Scientist: The target is a phage regulatory CII family protein from Mailhella, possibly a single domain of it.

Its sequence is MKRRTEAMLFHDFSMLVQDVVVSAPCGVQMLARRVGKTYPTLMREVNPYDKGAKLGADTLLNIMLVSRDVRPLEYMAQLMGLRLERMPGKEEGE

The starting minibinder, 83 residues long, is SLEEEIAREADRVAKKYGLSEAQKGLFLSMMLKAMELAKQGRLSPEEIREMARKLEKALDLPDEKGRQVAKEFAALVRMLAQQ

Co-folded model of the target and the binder:
């Protein structure tokens, strides 16, 4: 059985968040604008290898809302022994 | 070392194509990510191509320049993953 340290889990989380950002359908420049950051600032905050910049919870929330990619939330749920379930009607445009 | 070689190649590409510090940082971080995936046995030719496509889009460069930088990335990842 393989156990990950907290640092390894956070690194994997950071790599996932970067992937969400670089995959954003609206593009990284527009995503940065919509989360209230410059392109350089956002890229530093989601860079898994940058030791100085920190990604705030508010920015993370906005990344998911704007990109419509909830993989970071799914990762956090899995770590807590939970799974996500879609609310009725969400997929139909409400 | 591999990390030193990756850093040197990222510097070379950044100078060749006039990348900003943010663009170079993205390039370098994705190179490092690719090497981590390679160590885990999770770096396939398809994954390299997908990472290069994501990089091209995220760099926000003129189409031809962005395409060339992405080609450099893919070639470097393939070369270094064999080490």
């Amino acid at each position: 059985m393989k156990r990950r340290t907290e640092a390894m889990l956070f690194h994997d989380f950071s790599m996932l968040v970067q992937d969400v950002v670089v995959s954003a359908p609206c593009g990284v420049q527009m995503l940065a604008r919509r989360v209230g950051k410059t392109y350089p600032t956002l890229m530093r905050e989601v860079n898994p290898y940058d030791k100085g910049a920190k990604l705030g919870a508010d920015t993370l929330l906005n990344i998911m809302l704007v990109s419509r990619d909830v993989r970071p939330l799914e990762y956090m749920a899995q770590l807590m022994g939970l799974r996500l379930e879609r609310m009725p009607g969400k997929e139909e445009g409400e | 070392s591999l990390e030193e070689e990756i850093a040197r190649e990222a510097d070379r590409v950044a100078k060749k194509y006039g990348l900003s510090e943010a663009q170079k940082g993205l390039f370098l971080s994705m190179m490092l990510k690719a090497m981590e995936l390679a160590k885990q046995g999770r770096l396939s030719p398809e994954e390299i191509r997908e990472m290069a496509r994501k990089l091209e889009k995220a760099l926000d460069l003129p189409d031809e320049k962005g395409r060339q930088v992405a080609k450099e990335f893919a070639a470097l990842v393939r070369m270094l993953a064999q080490q």

Where do they meet?

Colleague: The binder's second and third helices lie against a mostly helical target surface that includes His11, Met15, Gln18, Asp19, Val22, Tyr39 and Met43, with Tyr49 on a loop. All structures and binding effects here are inferred by computation, not observed.

Scientist: Take the starting design as the parent sequence. What does L32M+E36T+K57Q do?

Colleague: In helix 2, Leu32 rests on target Tyr49, and Glu36 hydrogen-bonds to target His11 and Tyr49. In helix 3, Lys57 bonds to the backbone of target Ala24. Predicted affinity falls. Met32 still touches the tyrosine, but Thr36 and Gln57 make no lasting contact, so lost hydrogen bonds are a likely cause.

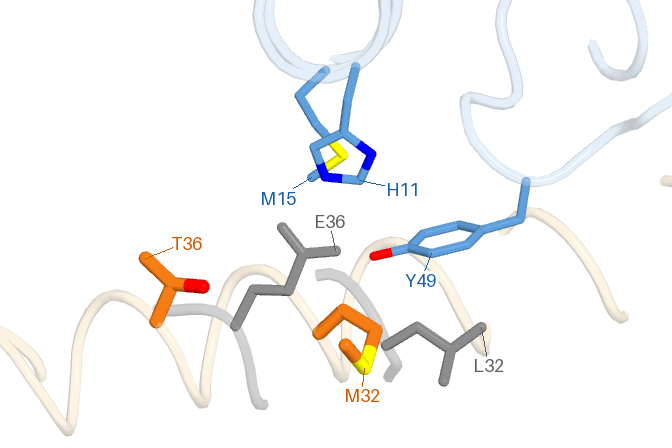
E36T and L32M near target His11, Met15 and Tyr49, with old side chains gray, new ones orange and target residues blue. Dashes in these pictures mark polar contacts in a single prediction; a bond that most other predictions lack is treated as absent in the text.

Scientist: And L26F+S29E+K57M?

Colleague: In helix 2, Leu26 lies against target Met43, while Ser29 hydrogen-bonds to target Gln18 and touches Tyr49. Lys57 reaches the target backbone. This candidate ranks far worse and has no reliable placement. Larger side chains at 26 and 29 may crowd the interface.

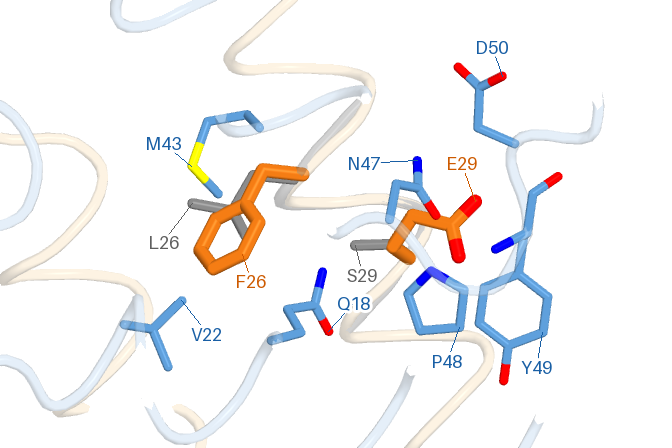
S29E and L26F, overlaid on the parent's pose, near target Gln18, Met43 and Tyr49.

Scientist: What about Q23A+E36G+A58L?

Colleague: Gln23 in helix 2 grazes target Tyr39, and Glu36 holds target His11 and Tyr49. Ala58 in helix 3 sits on target Val22, its backbone bonded to Tyr39. Computed binding goes down sharply, and the pose is uncertain. Glycine cannot make glutamate's side-chain bonds, and leucine may not fit.

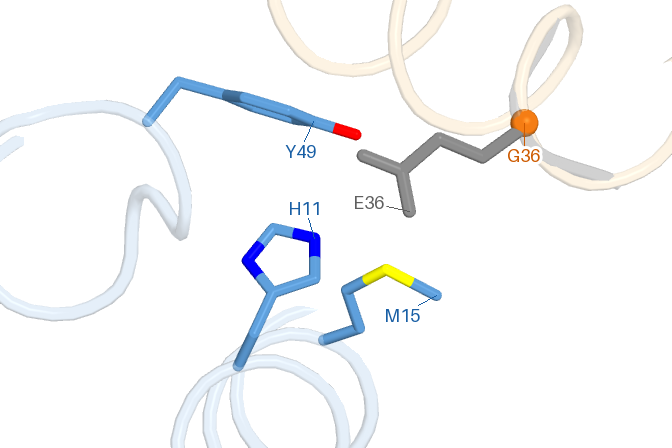
E36G, overlaid on the parent's pose, near target His11, Met15 and Tyr49.

Scientist: How does A22L+S29Y fare?

Colleague: Ala22 in helix 2 nestles against target Tyr39 and Pro40, and Ser29 against target Gln18 and Tyr49. Predicted affinity decreases greatly, with no dependable pose. Enlarging two small residues probably holds the helix off the surface.

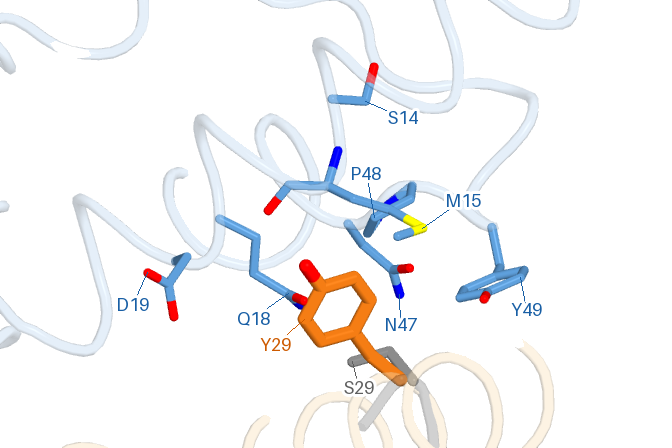
S29Y, overlaid on the parent's pose, near target Met15, Gln18 and Tyr49.

Scientist: And K33E+E36A+L59A?

Colleague: Lys33 in helix 2 touches target Met15 and forms a salt bridge with Asp19. Glu36 bonds to target His11 and Tyr49, and Leu59 in helix 3 brushes target Tyr39. The set is predicted to be very harmful. The binder shifts, Glu33 only skims the methionine and Ala36 disengages, although Ala59 gains a backbone bond to target Tyr39. Glu33 may be repelled by the target's aspartate.

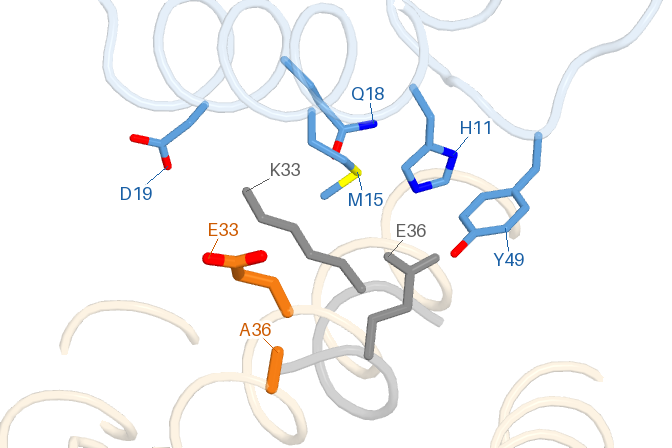
K33E and E36A near target His11, Met15, Asp19 and Tyr49.

Scientist: What happens with A58G+D60A?

Colleague: Ala58 touches target Val22, and Asp60, in the following loop, hydrogen-bonds to target Gln29. Predicted affinity is about unchanged, so the parent sequence stays. Both interactions go, as does Lys57's bond, but Gly58 keeps the backbone bond to target Tyr39 and Ala60 still touches Gln29. New packing by binder Gln23 and Leu26 may compensate.

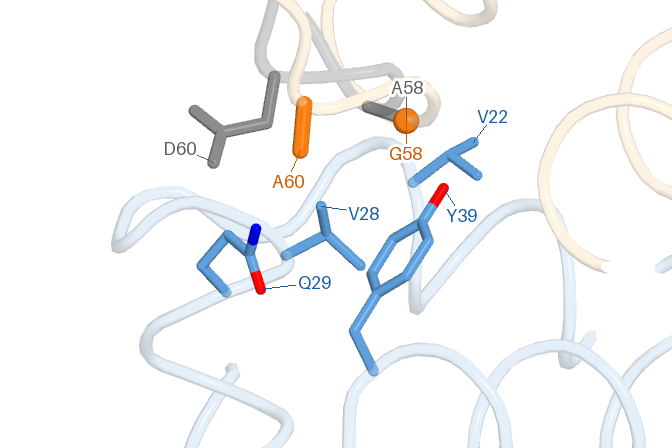
A58G and D60A near target Val22, Gln29 and Tyr39.

Scientist: And K33W+E36K+A58W?

Colleague: Lys33 pairs with target Asp19, Glu36 with target His11 and Tyr49, and Ala58 with target Val22. The candidate ranks much worse, and its position is unresolved. Either tryptophan's bulk, or the charge reversal at 36, could be responsible.

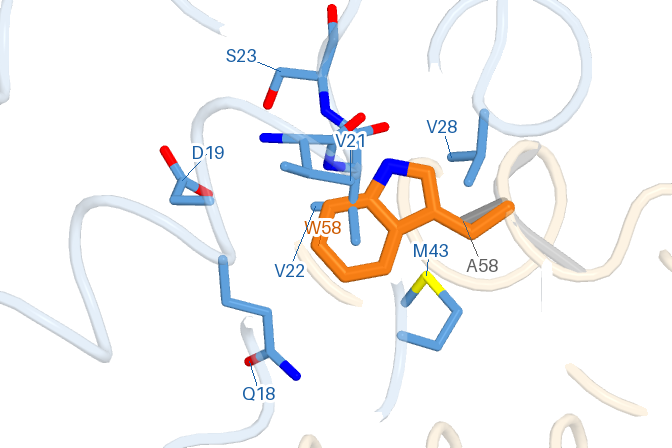
A58W, overlaid on the parent's pose, near target Gln18, Val22 and Met43.

Scientist: What of L26M+A58I?

Colleague: Leu26 and Ala58 cover target Met43 and Val22, respectively. Predicted affinity falls steeply, and no trustworthy pose emerges. Both replacements are hydrophobic, which suggests a problem of shape, perhaps isoleucine's branch where only a methyl group sits.

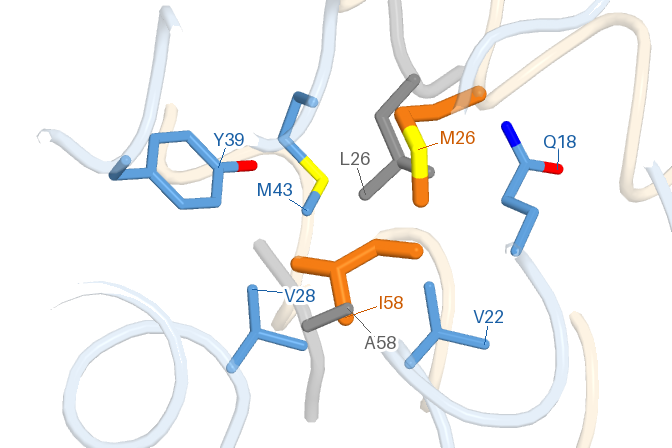
L26M and A58I near target Val22, Tyr39 and Met43.

Scientist: And L26Y+K57I+A58F?

Colleague: The old residues meet target Met43, Ala24 and Val22, in that order. Computed binding goes far down, without a clear placement. The rings may be too large, and isoleucine's side chain cannot donate lysine's hydrogen bond.

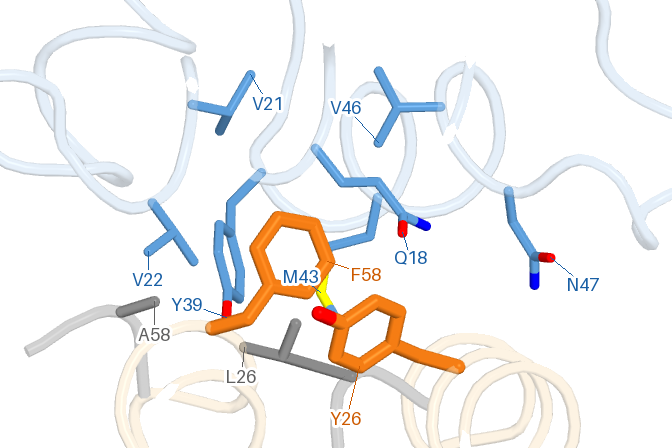
A58F and L26Y near target Val22, Tyr39 and Met43.

Scientist: How about A22M+L32Y+L59A?

Colleague: Ala22 contacts target Tyr39 and Pro40, Leu32 contacts target Tyr49, and Leu59 just reaches target Tyr39. Together the replacements are predicted to be strongly harmful. With no credible pose, crowding at 22 is only one possible explanation.

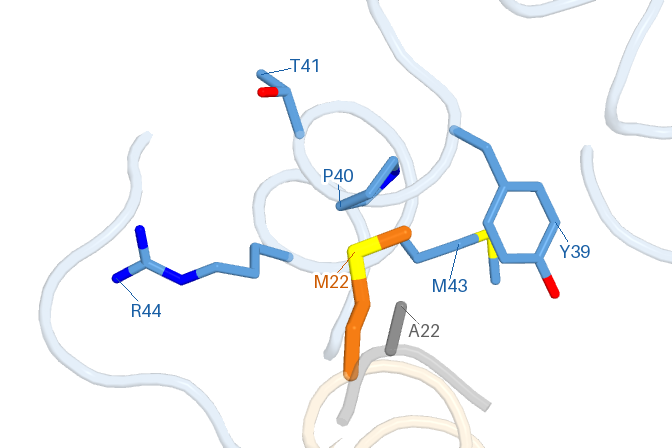
A22M, overlaid on the parent's pose, near target Tyr39, Pro40 and Met43.

Scientist: And A22L+S29A+D60H?

Colleague: Ala22 sits by target Tyr39 and Pro40, while Ser29 and Asp60 bond to target Gln18 and Gln29. This ranks far worse. The binder docks differently, with Leu22 on target Gln18 and Val22, Ala29 on target Asn47, and His60 free. Added bulk and missing hydrogen bonds plausibly disfavor the original arrangement.

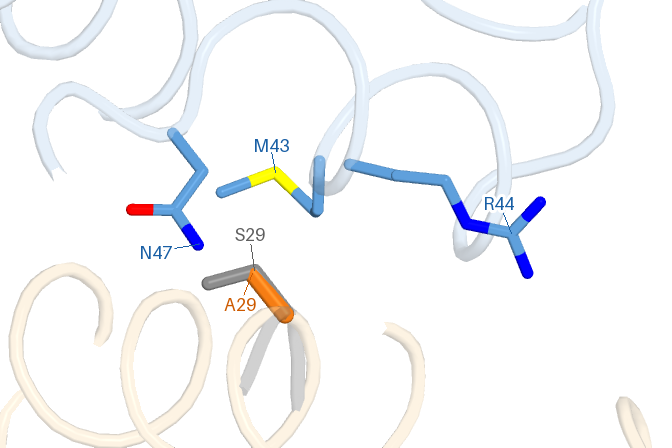
S29A near target Met43, Arg44 and Asn47, with the old binder overlaid on the new pose.

Scientist: What does A22F+D60A do?

Colleague: Ala22 again starts against target Tyr39 and Pro40, and Asp60 against target Gln29. Predicted affinity decreases sharply, leaving the pose in doubt. Since D60A is tolerated alongside A58G, the phenylalanine is the likelier cause.

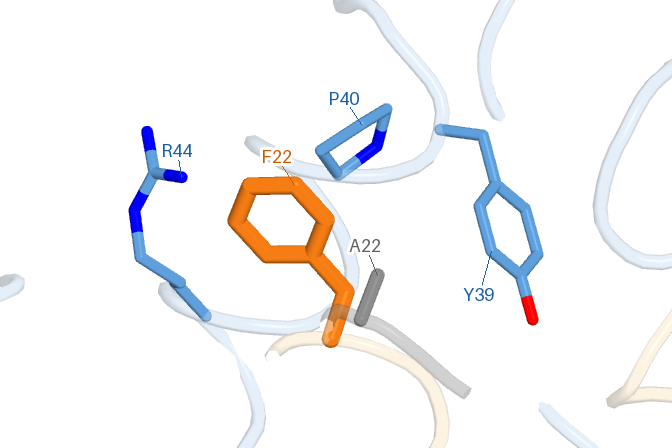
A22F near target Tyr39, Pro40 and Arg44.

Scientist: And L26I+L32F?

Colleague: These leucines rest on target Met43 and Tyr49. Computed binding goes down a great deal. The new residues keep the same partners, but binder positions 32 and 33 lose their backbone hydrogen bonds with the tyrosine. That may contribute, though the contacts hardly explain so large a drop.

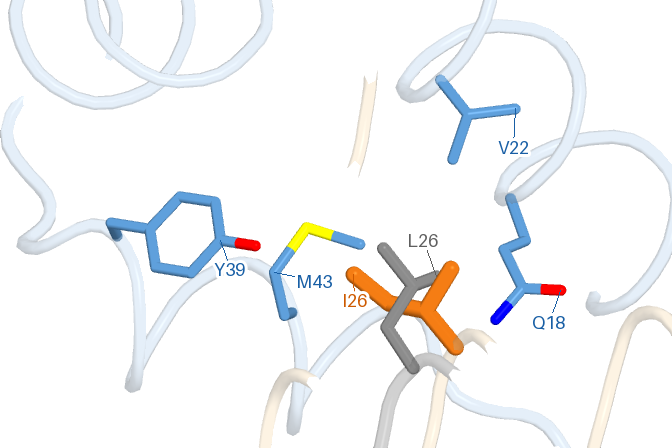
L26I near target Gln18, Val22, Tyr39 and Met43.

Scientist: What about Q23E+S29M?

Colleague: Gln23 lightly touches target Tyr39, and Ser29 bonds to target Gln18. The candidate ranks much worse and cannot be placed reliably. Methionine lacks serine's hydroxyl and needs more room, but the new charge at 23 could also matter.

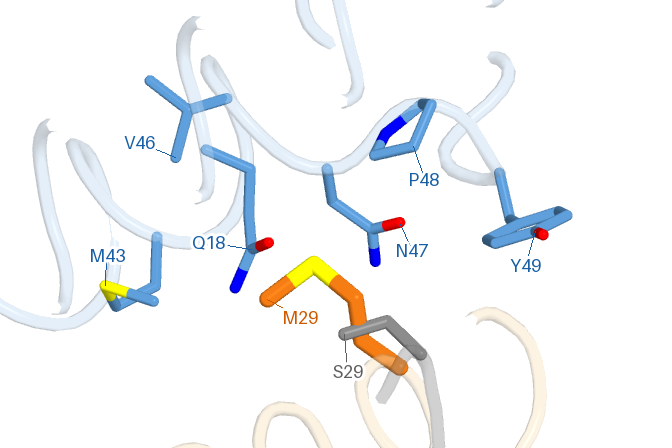
S29M near target Gln18, Asn47 and Tyr49.

Scientist: And M30F+K57R?

Colleague: Met30 in helix 2 grazes target Gln18, and Lys57 bonds to the backbone of target Ala24. Predicted affinity rises, and this becomes the parent sequence. Phe30 lies on target Val22, Arg57 skims target Val22, Ser23 and Ala24, and binder Lys33 gains a hydrogen bond to target Gln18. The ring may fill space better, though neither replacement is tested alone.

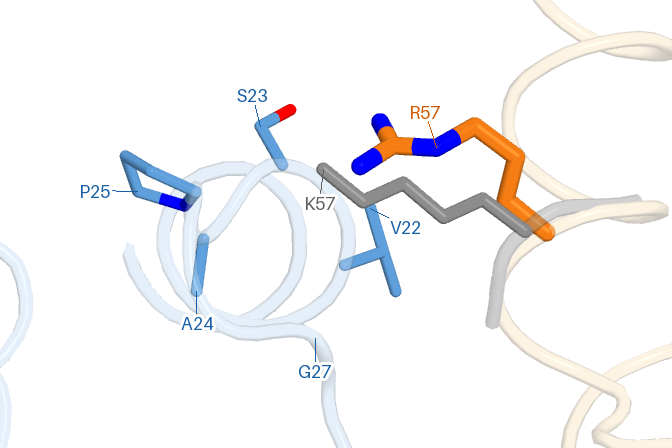
K57R near target Val22, Ser23 and Ala24.

Scientist: How does A22K+F30H fare?

Colleague: Ala22 touches target Tyr39 and Pro40, and Phe30 covers target Val22. The pair is predicted to be very harmful, with no convincing pose. Lysine may be too long, and histidine too polar beside valine.

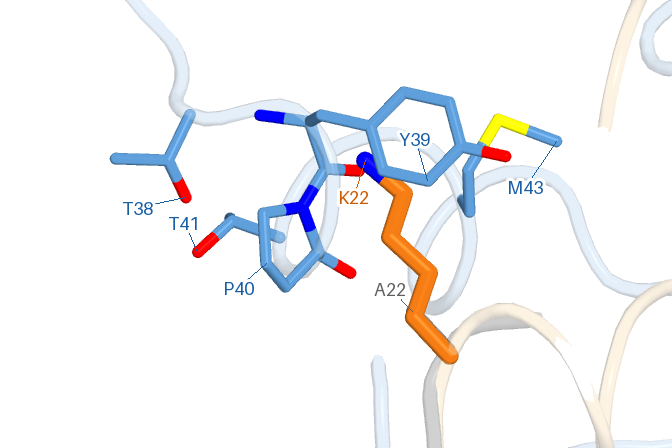
A22K, overlaid on the parent's pose, near target Tyr39, Pro40 and Met43.

Scientist: And K33Q+A58G+D60A?

Colleague: Lys33 now contacts target Met15, Gln18 and Tyr49, Ala58 touches target Val22, and Asp60 bonds to target Gln29. Computed binding goes up, and all three replacements enter the parent sequence. Gln33 keeps the contact with target Met15 and the bond to Gln18, and lies against Tyr49. Gly58 retains its backbone bond to target Tyr39, and Ala60 touches Gln29. Positions 30 and 58 leave target Val22, while binder Gln23, Leu26 and Lys54 gain packing. Because A58G+D60A is neutral earlier, glutamine may supply the gain, but the background differs too.

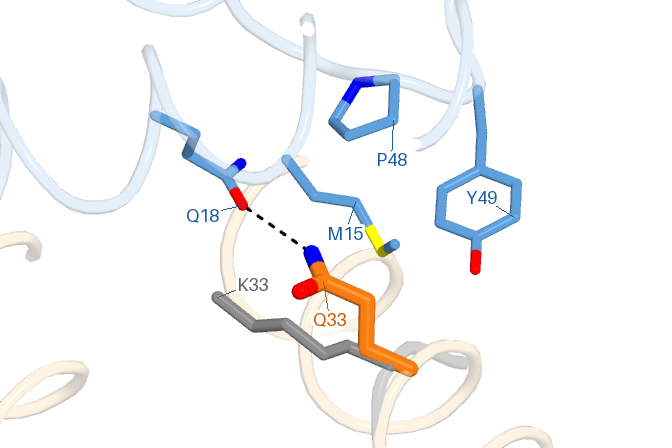
K33Q near target Met15, Gln18 and Tyr49.

Scientist: What about E21D+E50D?

Colleague: Glu21 in helix 2 and Glu50 in helix 3 have no persistent target partner. The candidate ranks about the same and is not kept. The aspartates also stay clear and preserve the charge, which probably explains it.

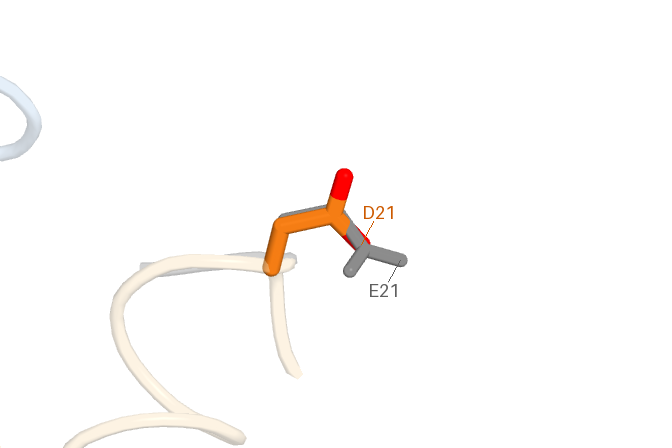
E21D, with no target residue close enough to draw.

Scientist: And E3A+M31L?

Colleague: Neither Glu3 in helix 1 nor Met31 in helix 2 steadily engages the target. The replacements are predicted to be harmless but bring no gain, so the parent sequence stays. Ala3 and Leu31 are likewise out of contact, presumably why little changes.

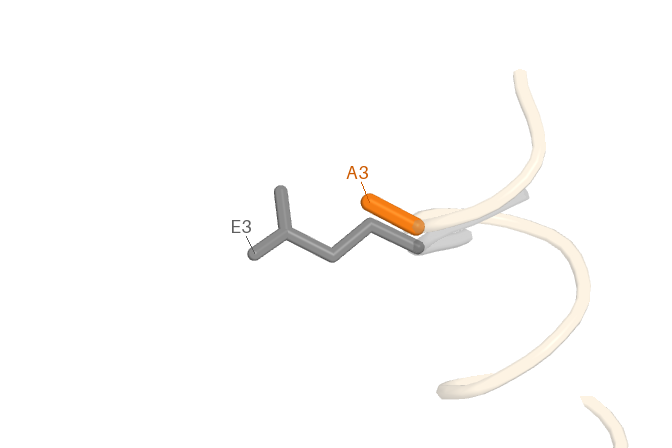
E3A, with no target residue near enough to show.

Scientist: Which design comes out best overall?

Colleague: The one carrying M30F+K33Q+K57R+A58G+D60A, which has higher predicted affinity than the start and a confidently modelled interface.

Its sequence is SLEEEIAREADRVAKKYGLSEAQKGLFLSFMLQAMELAKQGRLSPEEIREMARKLERGLALPDEKGRQVAKEFAALVRMLAQQ

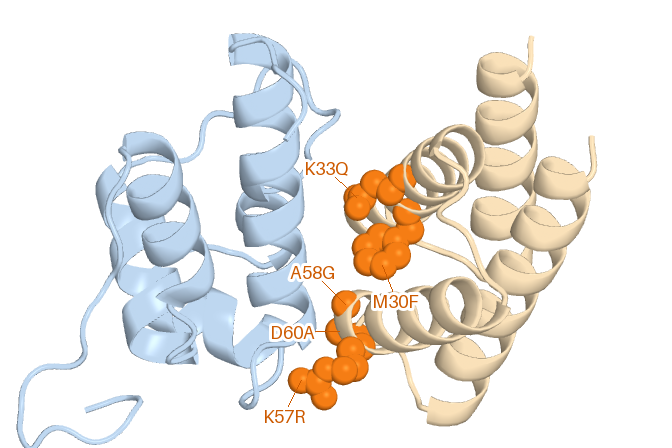
The whole final complex, with the target pale blue, the binder pale orange and side chains that differ from the start as orange spheres.

Scientist: So what does this target want from a binder?

Colleague: The predictions favor a closely fitting helix 2. It places small Ala22 against target Tyr39 and Pro40, Leu26 on target Met43, and Leu32 on target Tyr49. Around target Gln18, polar Ser29 and Gln33 supply hydrogen bonds while Leu26 and Phe30 supply packing. Glu36 has the reach to bond with target His11 and Tyr49.

On helix 3, they favor positive side chains, with Lys54 pairing with target Asp19 and Arg57 bonding to the backbone of target Val22 and Ala24. Position 58 does best kept tiny, its backbone bonded to target Tyr39, and alanine suffices at 60.

They disfavor candidates that enlarge Ala22 or Ala58, replace Ser29 or Glu36, put an acid or tryptophan at 33, or exchange Leu26 or Leu32 even for other hydrophobic residues. Every candidate combines replacements, so these preferences are inferred from recurring patterns.